The surface this binder covers has exposed strand edges, a hydrophobic pocket beside them, and an acidic loop that runs into a proline. It belongs to the bacterial ribonuclease VapC.

The target sequence: MNILVYAFREDCKDHEQYHTWLIDRLRGDEPVGYNGVIDSNFVRIVTQPKIFQPPSEPETAFTFLRDVRSAPVSTLVQEGPRHWEIFERLCLKAGARANLVPDAYIAALAMENGATLYTADRGFARFPGLRRQHPLEDI

The starting design, a 73-residue minibinder: SDGLFGLDPGPDSGLSPEEKREVLLNTARQAAEKSAGDPALQQRYLDLIAQVEASPASDVDAQFERYRAIRRQ

A model of the two together, with the target as the first chain:
């Protein structure tokens, strides 16, 4: 599940911890990156009645994203010149197929930027060379 | 698809100095854009960008520290 979803939905396990973590990152002194693929997936999940009862209104979801994206430390991360080569390599070497392909795309964004990916999804361990950190754990 | 990116590359990031410089410039340029309502702050980011562009890429780690100093005020 998306860490933005945990920080947004009060009915998620550990919501207060994820919310506090996110606020602390946004108010810190190190740049924080966001991306449209992750953010569009956030909107999809929180507005889904099969996942949340009641589902979030789209307006509320976009207000949350606007607050994250407008923070002074927030930086848009997009594909650069090296992203496609990294992405292809991760798909071929880590065997990312079908629903894992978006994860390889995100991992390649992180690797191209030398970034740490903050994620609660342990499936990202499949990508060799990806620096990752669980928001609520010191691993 | 999950995550948020920590965009301060460390020494073990696997990036060349030139690649780190590109990351810093992108970060500083976006910070300058977001600071338009605070001209003194914006000028500090613009000055950093000019300094990074005028410096060899081998100085990039020191230039990241200057970025962090602006953030600390």
């Amino acid at each position: 599940m998306n860490i933005l979803v945990y920080a947004f939905r009060e009915d998620c396990k550990d919501h207060e911890q994820y919310h506090t973590w996110l606020i602390d990152r946004l108010r810190g002194d190190e740049p924080v990156g966001y991306n449209g693929v992750i953010d569009s997936n956030f909107v999809r999940i929180v507005t889904q009645p099969k996942i949340f009862q009641p589902p979030s209104e789209p307006e509320t979801a976009f207000t949350f994203l606007r607050d994250v994206r407008s923070a002074p430390v927030s930086t848009l991360v997009q594909e650069g010149p090296r992203h496609w080569e990294i992405f292809e390599r991760l798909c071929l070497k880590a065997g990312a197929r079908a629903n894992l392909v978006p994860d390889a795309y995100i991992a390649a964004l992180a690797m191209e930027n030398g970034a740490t990916l903050y994620t609660a999804d342990r499936g990202f361990a499949r990508f060799p060379g990806l620096r990752r950190q669980h928001p609520l754990e010191d691993i | 698809s999950d995550g948020l990116f920590g965009l301060d590359p460390g020494p073990d990031s696997g990036l060349s100095p030139e690649e780190k410089r590109e990351v810093l410039l992108n970060t500083a340029r976006q910070a300058a854009e977001k600071s338009a309502g605070d001209p003194a702050l914006q000028q500090r980011y613009l000055d950093l960008i000019a300094q990074v562009e005028a410096s060899p890429a081998s100085d990039v780690d020191a230039q990241f520290e200057r970025y962090r100093a602006i953030r600390r005020q």

All the structures and binding outcomes here come from computation; none is measured. The binder lays a short strand between two target strands and rests two helices alongside. Replacements are always in the binder, and the residues they touch are always the target's. Each candidate is built on the running best and compared with it.

We begin with V23I, in the binder's first helix, where Val23 rests against Asn113. The replacement is predicted to be harmful. Isoleucine keeps that contact, while binder Ser1 and Ser13 each lose one, so the extra bulk may shift the fit.

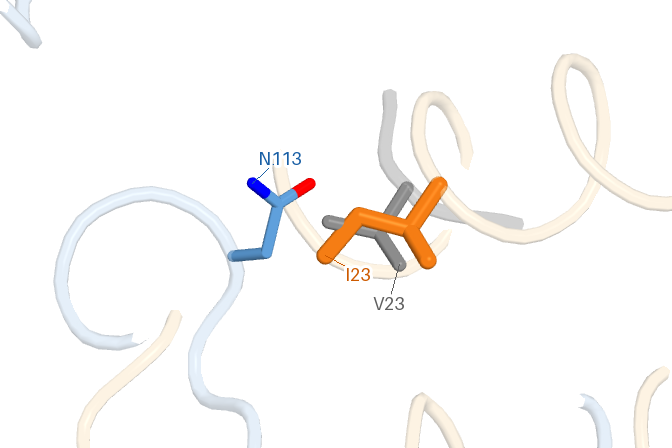
V23I beside target Asn113, with the old side chain gray, the new one orange and the target blue. These views use one predicted model apiece and draw its polar contacts as dashes; a bond that most other predictions lack is treated as absent in the text.

V23H replaces the same valine against Asn113. This is predicted to be harmless, and the starting design stays. Histidine adds a hydrogen bond to Asn113, but contacts come and go elsewhere, perhaps cancelling any benefit.

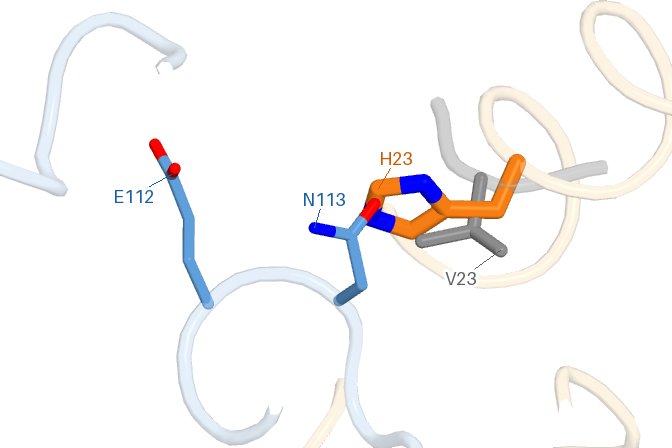
V23H with target Glu112 and Asn113.

Now take L15F, in a binder loop where leucine touches Asn113 and Gly114. The candidate comes out behind in the prediction. Phenylalanine keeps both partners, but binder Ser13 loses Gly114 and binder Glu19 loses Arg82, suggesting that the ring displaces its neighbours.

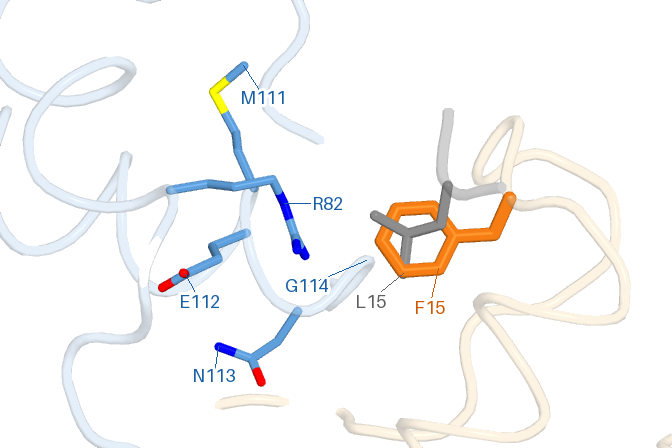
L15F with target Arg82 and Met111 through Gly114.

E19Q and R71I come together. Glu19, in the first helix, forms a salt bridge with Arg82; Arg71, in the third, hydrogen-bonds to the Gly28 backbone and touches Asp29 and Val73. The predicted effect is positive, and both enter the running best. Gln19 still touches Arg82, and Ile71 keeps Asp29 and Val73, without either polar bond. A compact hydrophobic side chain may suit Val73, though we cannot divide the credit.

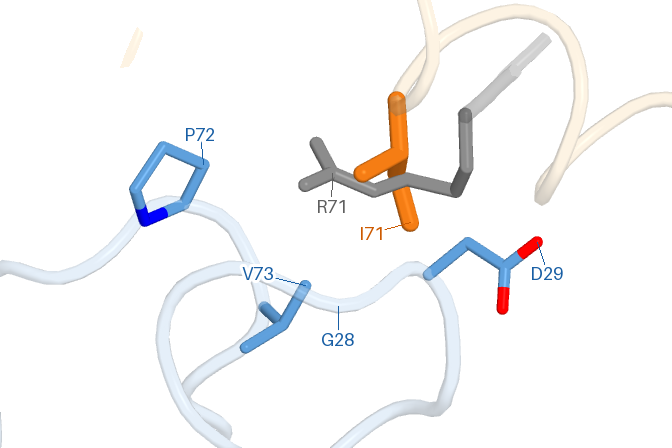
R71I with target Gly28, Asp29, Pro72 and Val73.

Next are F5V and P9E. From the binder's strand, Phe5 reaches into a pocket including Ile38, Val77, Ile106, Leu109 and Leu117, while Pro9, in the following loop, touches Gly114. The pair is predicted to be very harmful. Valine retains only Gly33, the strand's backbone partner, and Glu9 merely grazes Glu30. The emptied pocket is the likeliest cause.

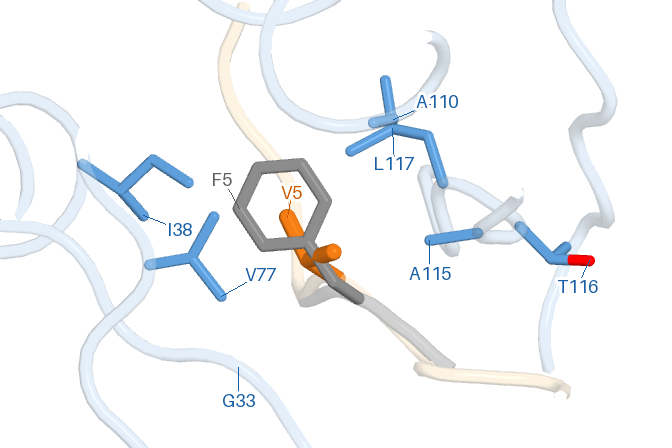
F5V with target residues including Gly33, Ile38, Val77 and Leu117.

Consider G6D, Q19N and A31P. Gly6 pairs its backbone with Thr116, Gln19 touches Arg82, and Ala31, in the first helix, has no lasting partner. This candidate comes out far behind in the prediction. Asp6 hydrogen-bonds to Tyr118 but sits near negatively charged Glu30, and Asn19 keeps Arg82. Charge repulsion, a helix strained by proline, or both could be responsible.

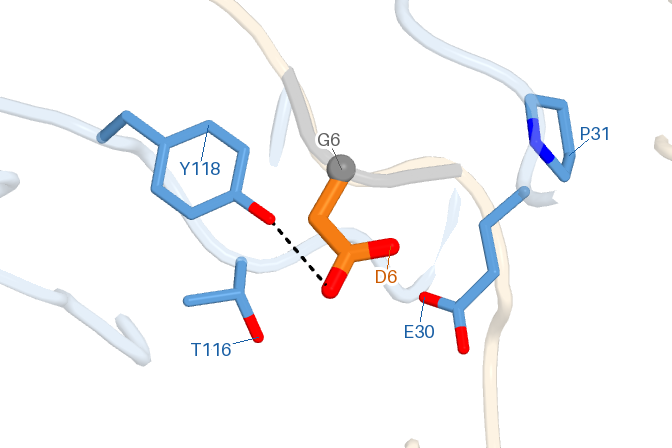
G6D with target Glu30, Pro31, Thr116 and Tyr118.

G6A changes only that glycine opposite Thr116. The predicted effect is neutral, so glycine stays. Alanine preserves the backbone bond and touches Tyr118; apparently there is room for a methyl group.

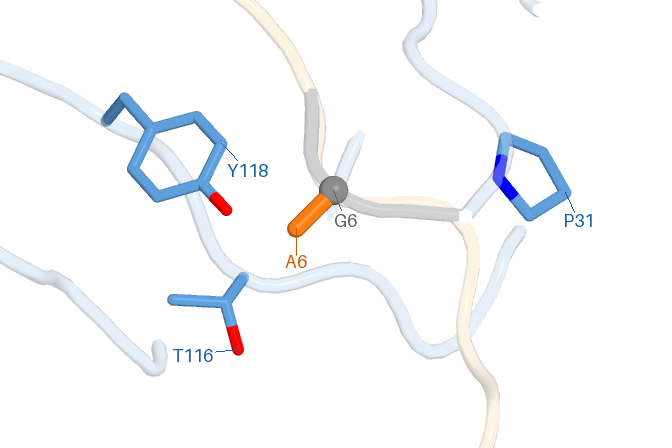
G6A with target Pro31, Thr116 and Tyr118.

F5G and A31Y replace the pocket-filling Phe5 and the unengaged Ala31. The predicted effect is strongly negative. No reliable binding arrangement emerges, so we have no new contacts to read. Losing the ring and loosening the strand is a plausible explanation, although Tyr31 may contribute.

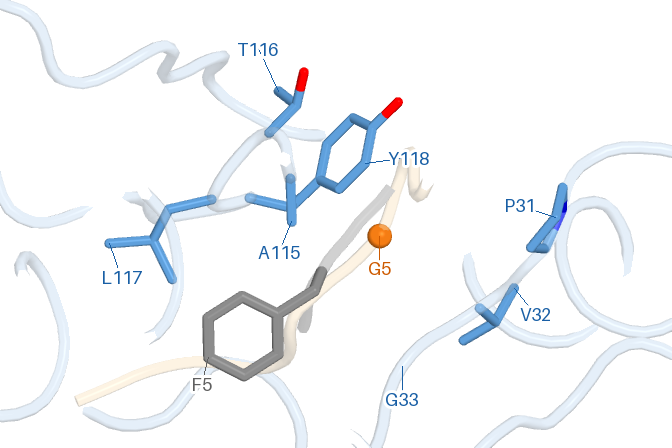
F5G with target Pro31 through Gly33 and Ala115 through Tyr118.

D2N and F5I change the pocket residue along with Asp2, which hydrogen-bonds to Thr119 and the backbones of Ile3 and Ala120. The candidate comes out behind in the prediction. The new asparagine loses those bonds and touches Ile38; Ile5 reaches only Gly33, Ile38 and Leu109. Both the lost bonds and the partly filled pocket probably matter.

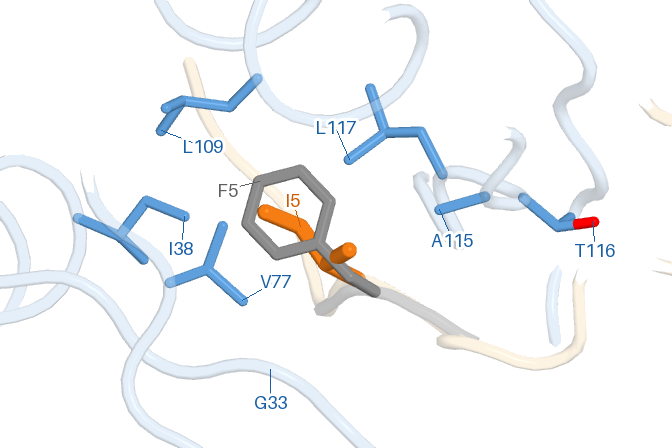
F5I with target residues including Gly33, Ile38 and Leu109.

In the first helix, T27I replaces a threonine lying against Pro31 and Thr75. It is predicted to be helpful and joins the running best. Isoleucine keeps both partners, and binder Ile71 gains Pro72. A similarly branched side chain without the hydroxyl probably suits the nonpolar ring of Pro31.

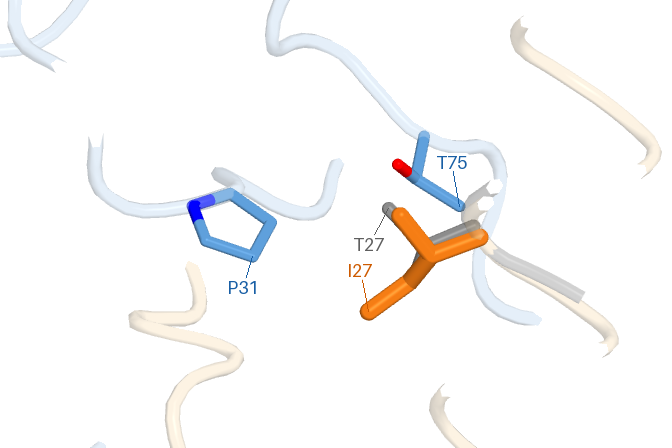
T27I with target Pro31 and Thr75.

G10K replaces a loop glycine with no persistent target contact. It comes out level in the prediction and is not retained. Lysine lies against Arg131, a meeting of two positive side chains that presumably offers little.

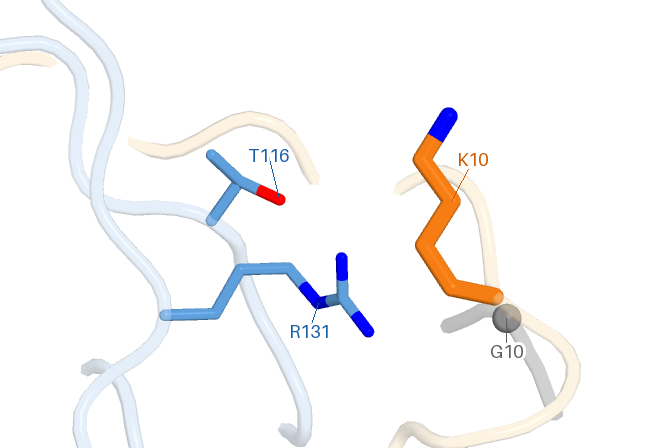
G10K with target Thr116 and Arg131.

Now combine L7A, G10K and Q19E. Just past the strand, Leu7 makes a backbone bond to Pro31 and touches it, Val32, Gly33, Thr75 and Val77; Gly10 is free, and Gln19 touches Arg82. The predicted effect is negative. Ala7 keeps only Pro31, while Lys10 forms a salt bridge with Glu30, and Glu19 with Arg82. Those charge pairs seemingly fail to make up for the lost packing.

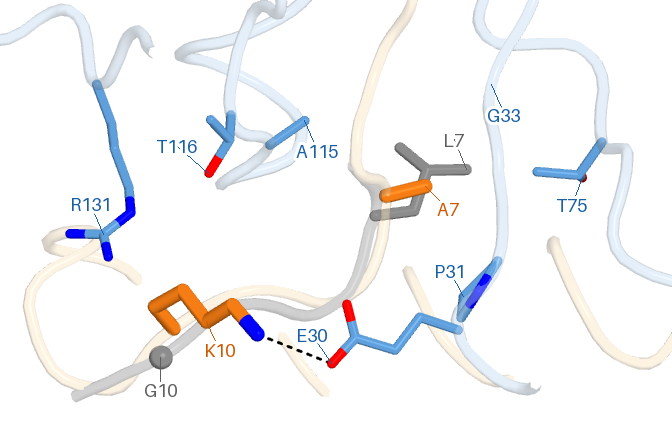
L7A and G10K with target residues including Glu30, Pro31 and Arg131.

Another candidate combines L7A with D8Y and F64Y. Leu7 has the contacts just described, neighbouring Asp8 lies against Glu30, and Phe64, in the third helix, only brushes Pro31. It comes out ahead in the prediction, and all three replacements enter the running best. Ala7 again keeps only Pro31, but both tyrosines now rest on that proline too. Aromatic packing and removing an acid near Glu30 may explain the gain; we cannot say that alanine itself helps.

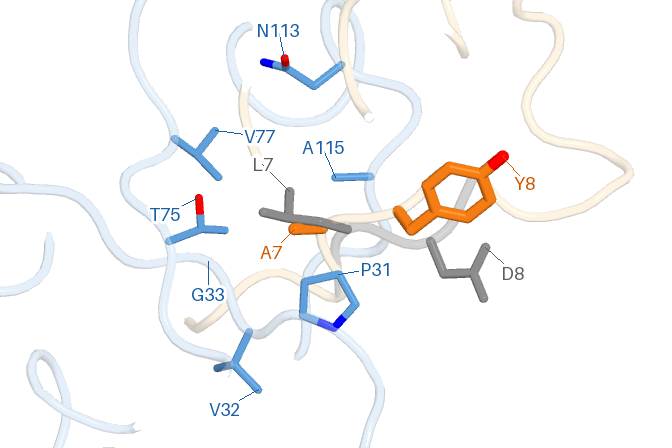
L7A and D8Y with target residues including Pro31, Thr75 and Val77.

Then come A7Q, K34Q and R72K. Ala7 holds Pro31; Lys34, in the first helix, hydrogen-bonds to the backbones of Arg69, Ala71 and Ser74; Arg72, in the third, forms a salt bridge with Asp29. The combination is predicted to be very harmful. Gln7 leaves Pro31 to bond with Thr116, Tyr118 and Gln133, Gln34 loses the backbone bonds, and Lys72 touches Asp29 without the bridge. Any of these losses could outweigh the new bonds.

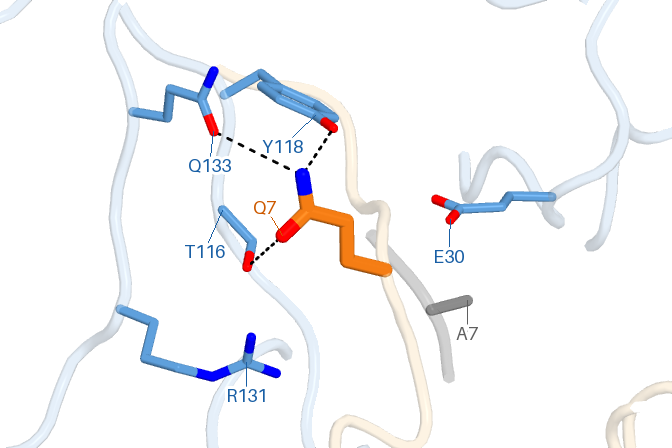
A7Q near target Thr116, Tyr118 and Gln133, with the old binder laid onto the new pose.

Y8D and I71R restore two starting residues, where Tyr8 touches Pro31 and Ile71 touches Asp29, Pro72 and Val73. The candidate falls far behind in the prediction. Arg71 regains its bond to Gly28, but Asp8 sits near Glu30 again, and binder Leu4 loses some packing. Repulsion from the acidic loop is a reasonable suspect, though neither replacement is tested alone.

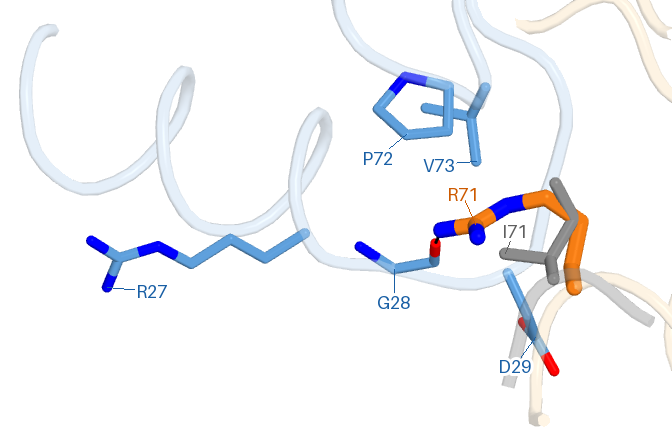
I71R with target Arg27 through Asp29, Pro72 and Val73.

G3A, L4F and A7N lie in and around the binder's strand. Gly3 skims the surface, Ala7 holds Pro31, and Leu4 nestles among the target's Ile3, Leu4, Trp21, Val32 and Tyr34. The predicted effect is strongly negative. Ala3 touches Leu117, Phe4 gains Leu22 and Arg25 but loses Tyr34, and Asn7 keeps only its backbone bond. Binder Ser1 and Asp2 each lose a hydrogen bond, hinting that added bulk unseats this end of the chain.

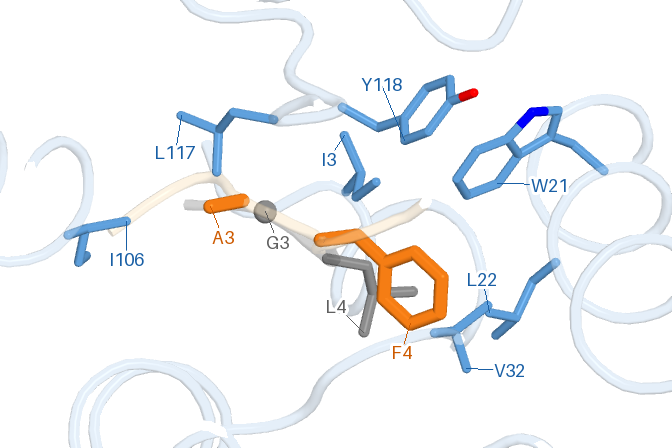
L4F and G3A with target residues including Trp21, Leu22, Val32 and Leu117.

The overall best therefore carries L7A, D8Y, E19Q, T27I, F64Y and R71I. It comes out far ahead of the start in the prediction, with a confidently modelled interface.

Its sequence: SDGLFGAYPGPDSGLSPEQKREVLLNIARQAAEKSAGDPALQQRYLDLIAQVEASPASDVDAQYERYRAIIRQ

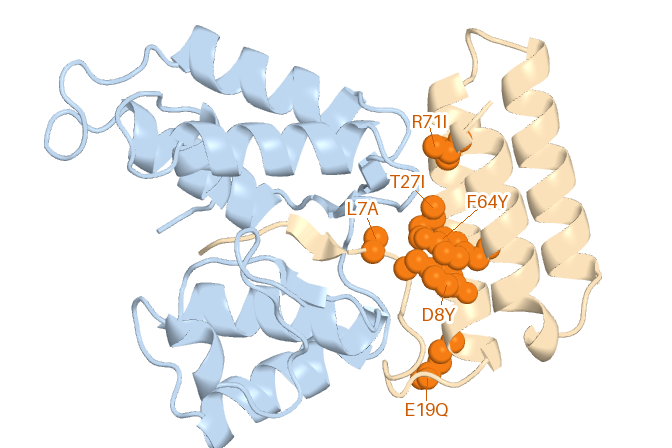
The whole final complex, with the target pale blue, the binder pale orange and side chains that differ from the start as orange spheres.

So what does this target want? The predictions favor a short strand paired with the target's Gly33, Thr116 and Tyr118, with a large hydrophobic ring at binder position 5, leucine at 4, and glycine or alanine at 6. Around target Pro31, they favor nonpolar and aromatic surfaces: binder Ile27, supported on its own, and Tyr8 and Tyr64, supported as a set with Ala7. Binder Gln19 and Ile71 are favored as a pair. The best design also keeps the polar anchors Asp2, Lys34 and Arg72, although their individual worth is untested.

The predictions argue against shrinking binder Phe5, placing acids at 6 or 8 near target Glu30, crowding positions 3 and 4, and putting proline in the first helix, all lessons inferred from combined replacements. Phenylalanine at 15 and isoleucine at 23 are disfavored individually. On this surface, well-fitted packing seems to do more for predicted binding than extra salt bridges or hydrogen bonds.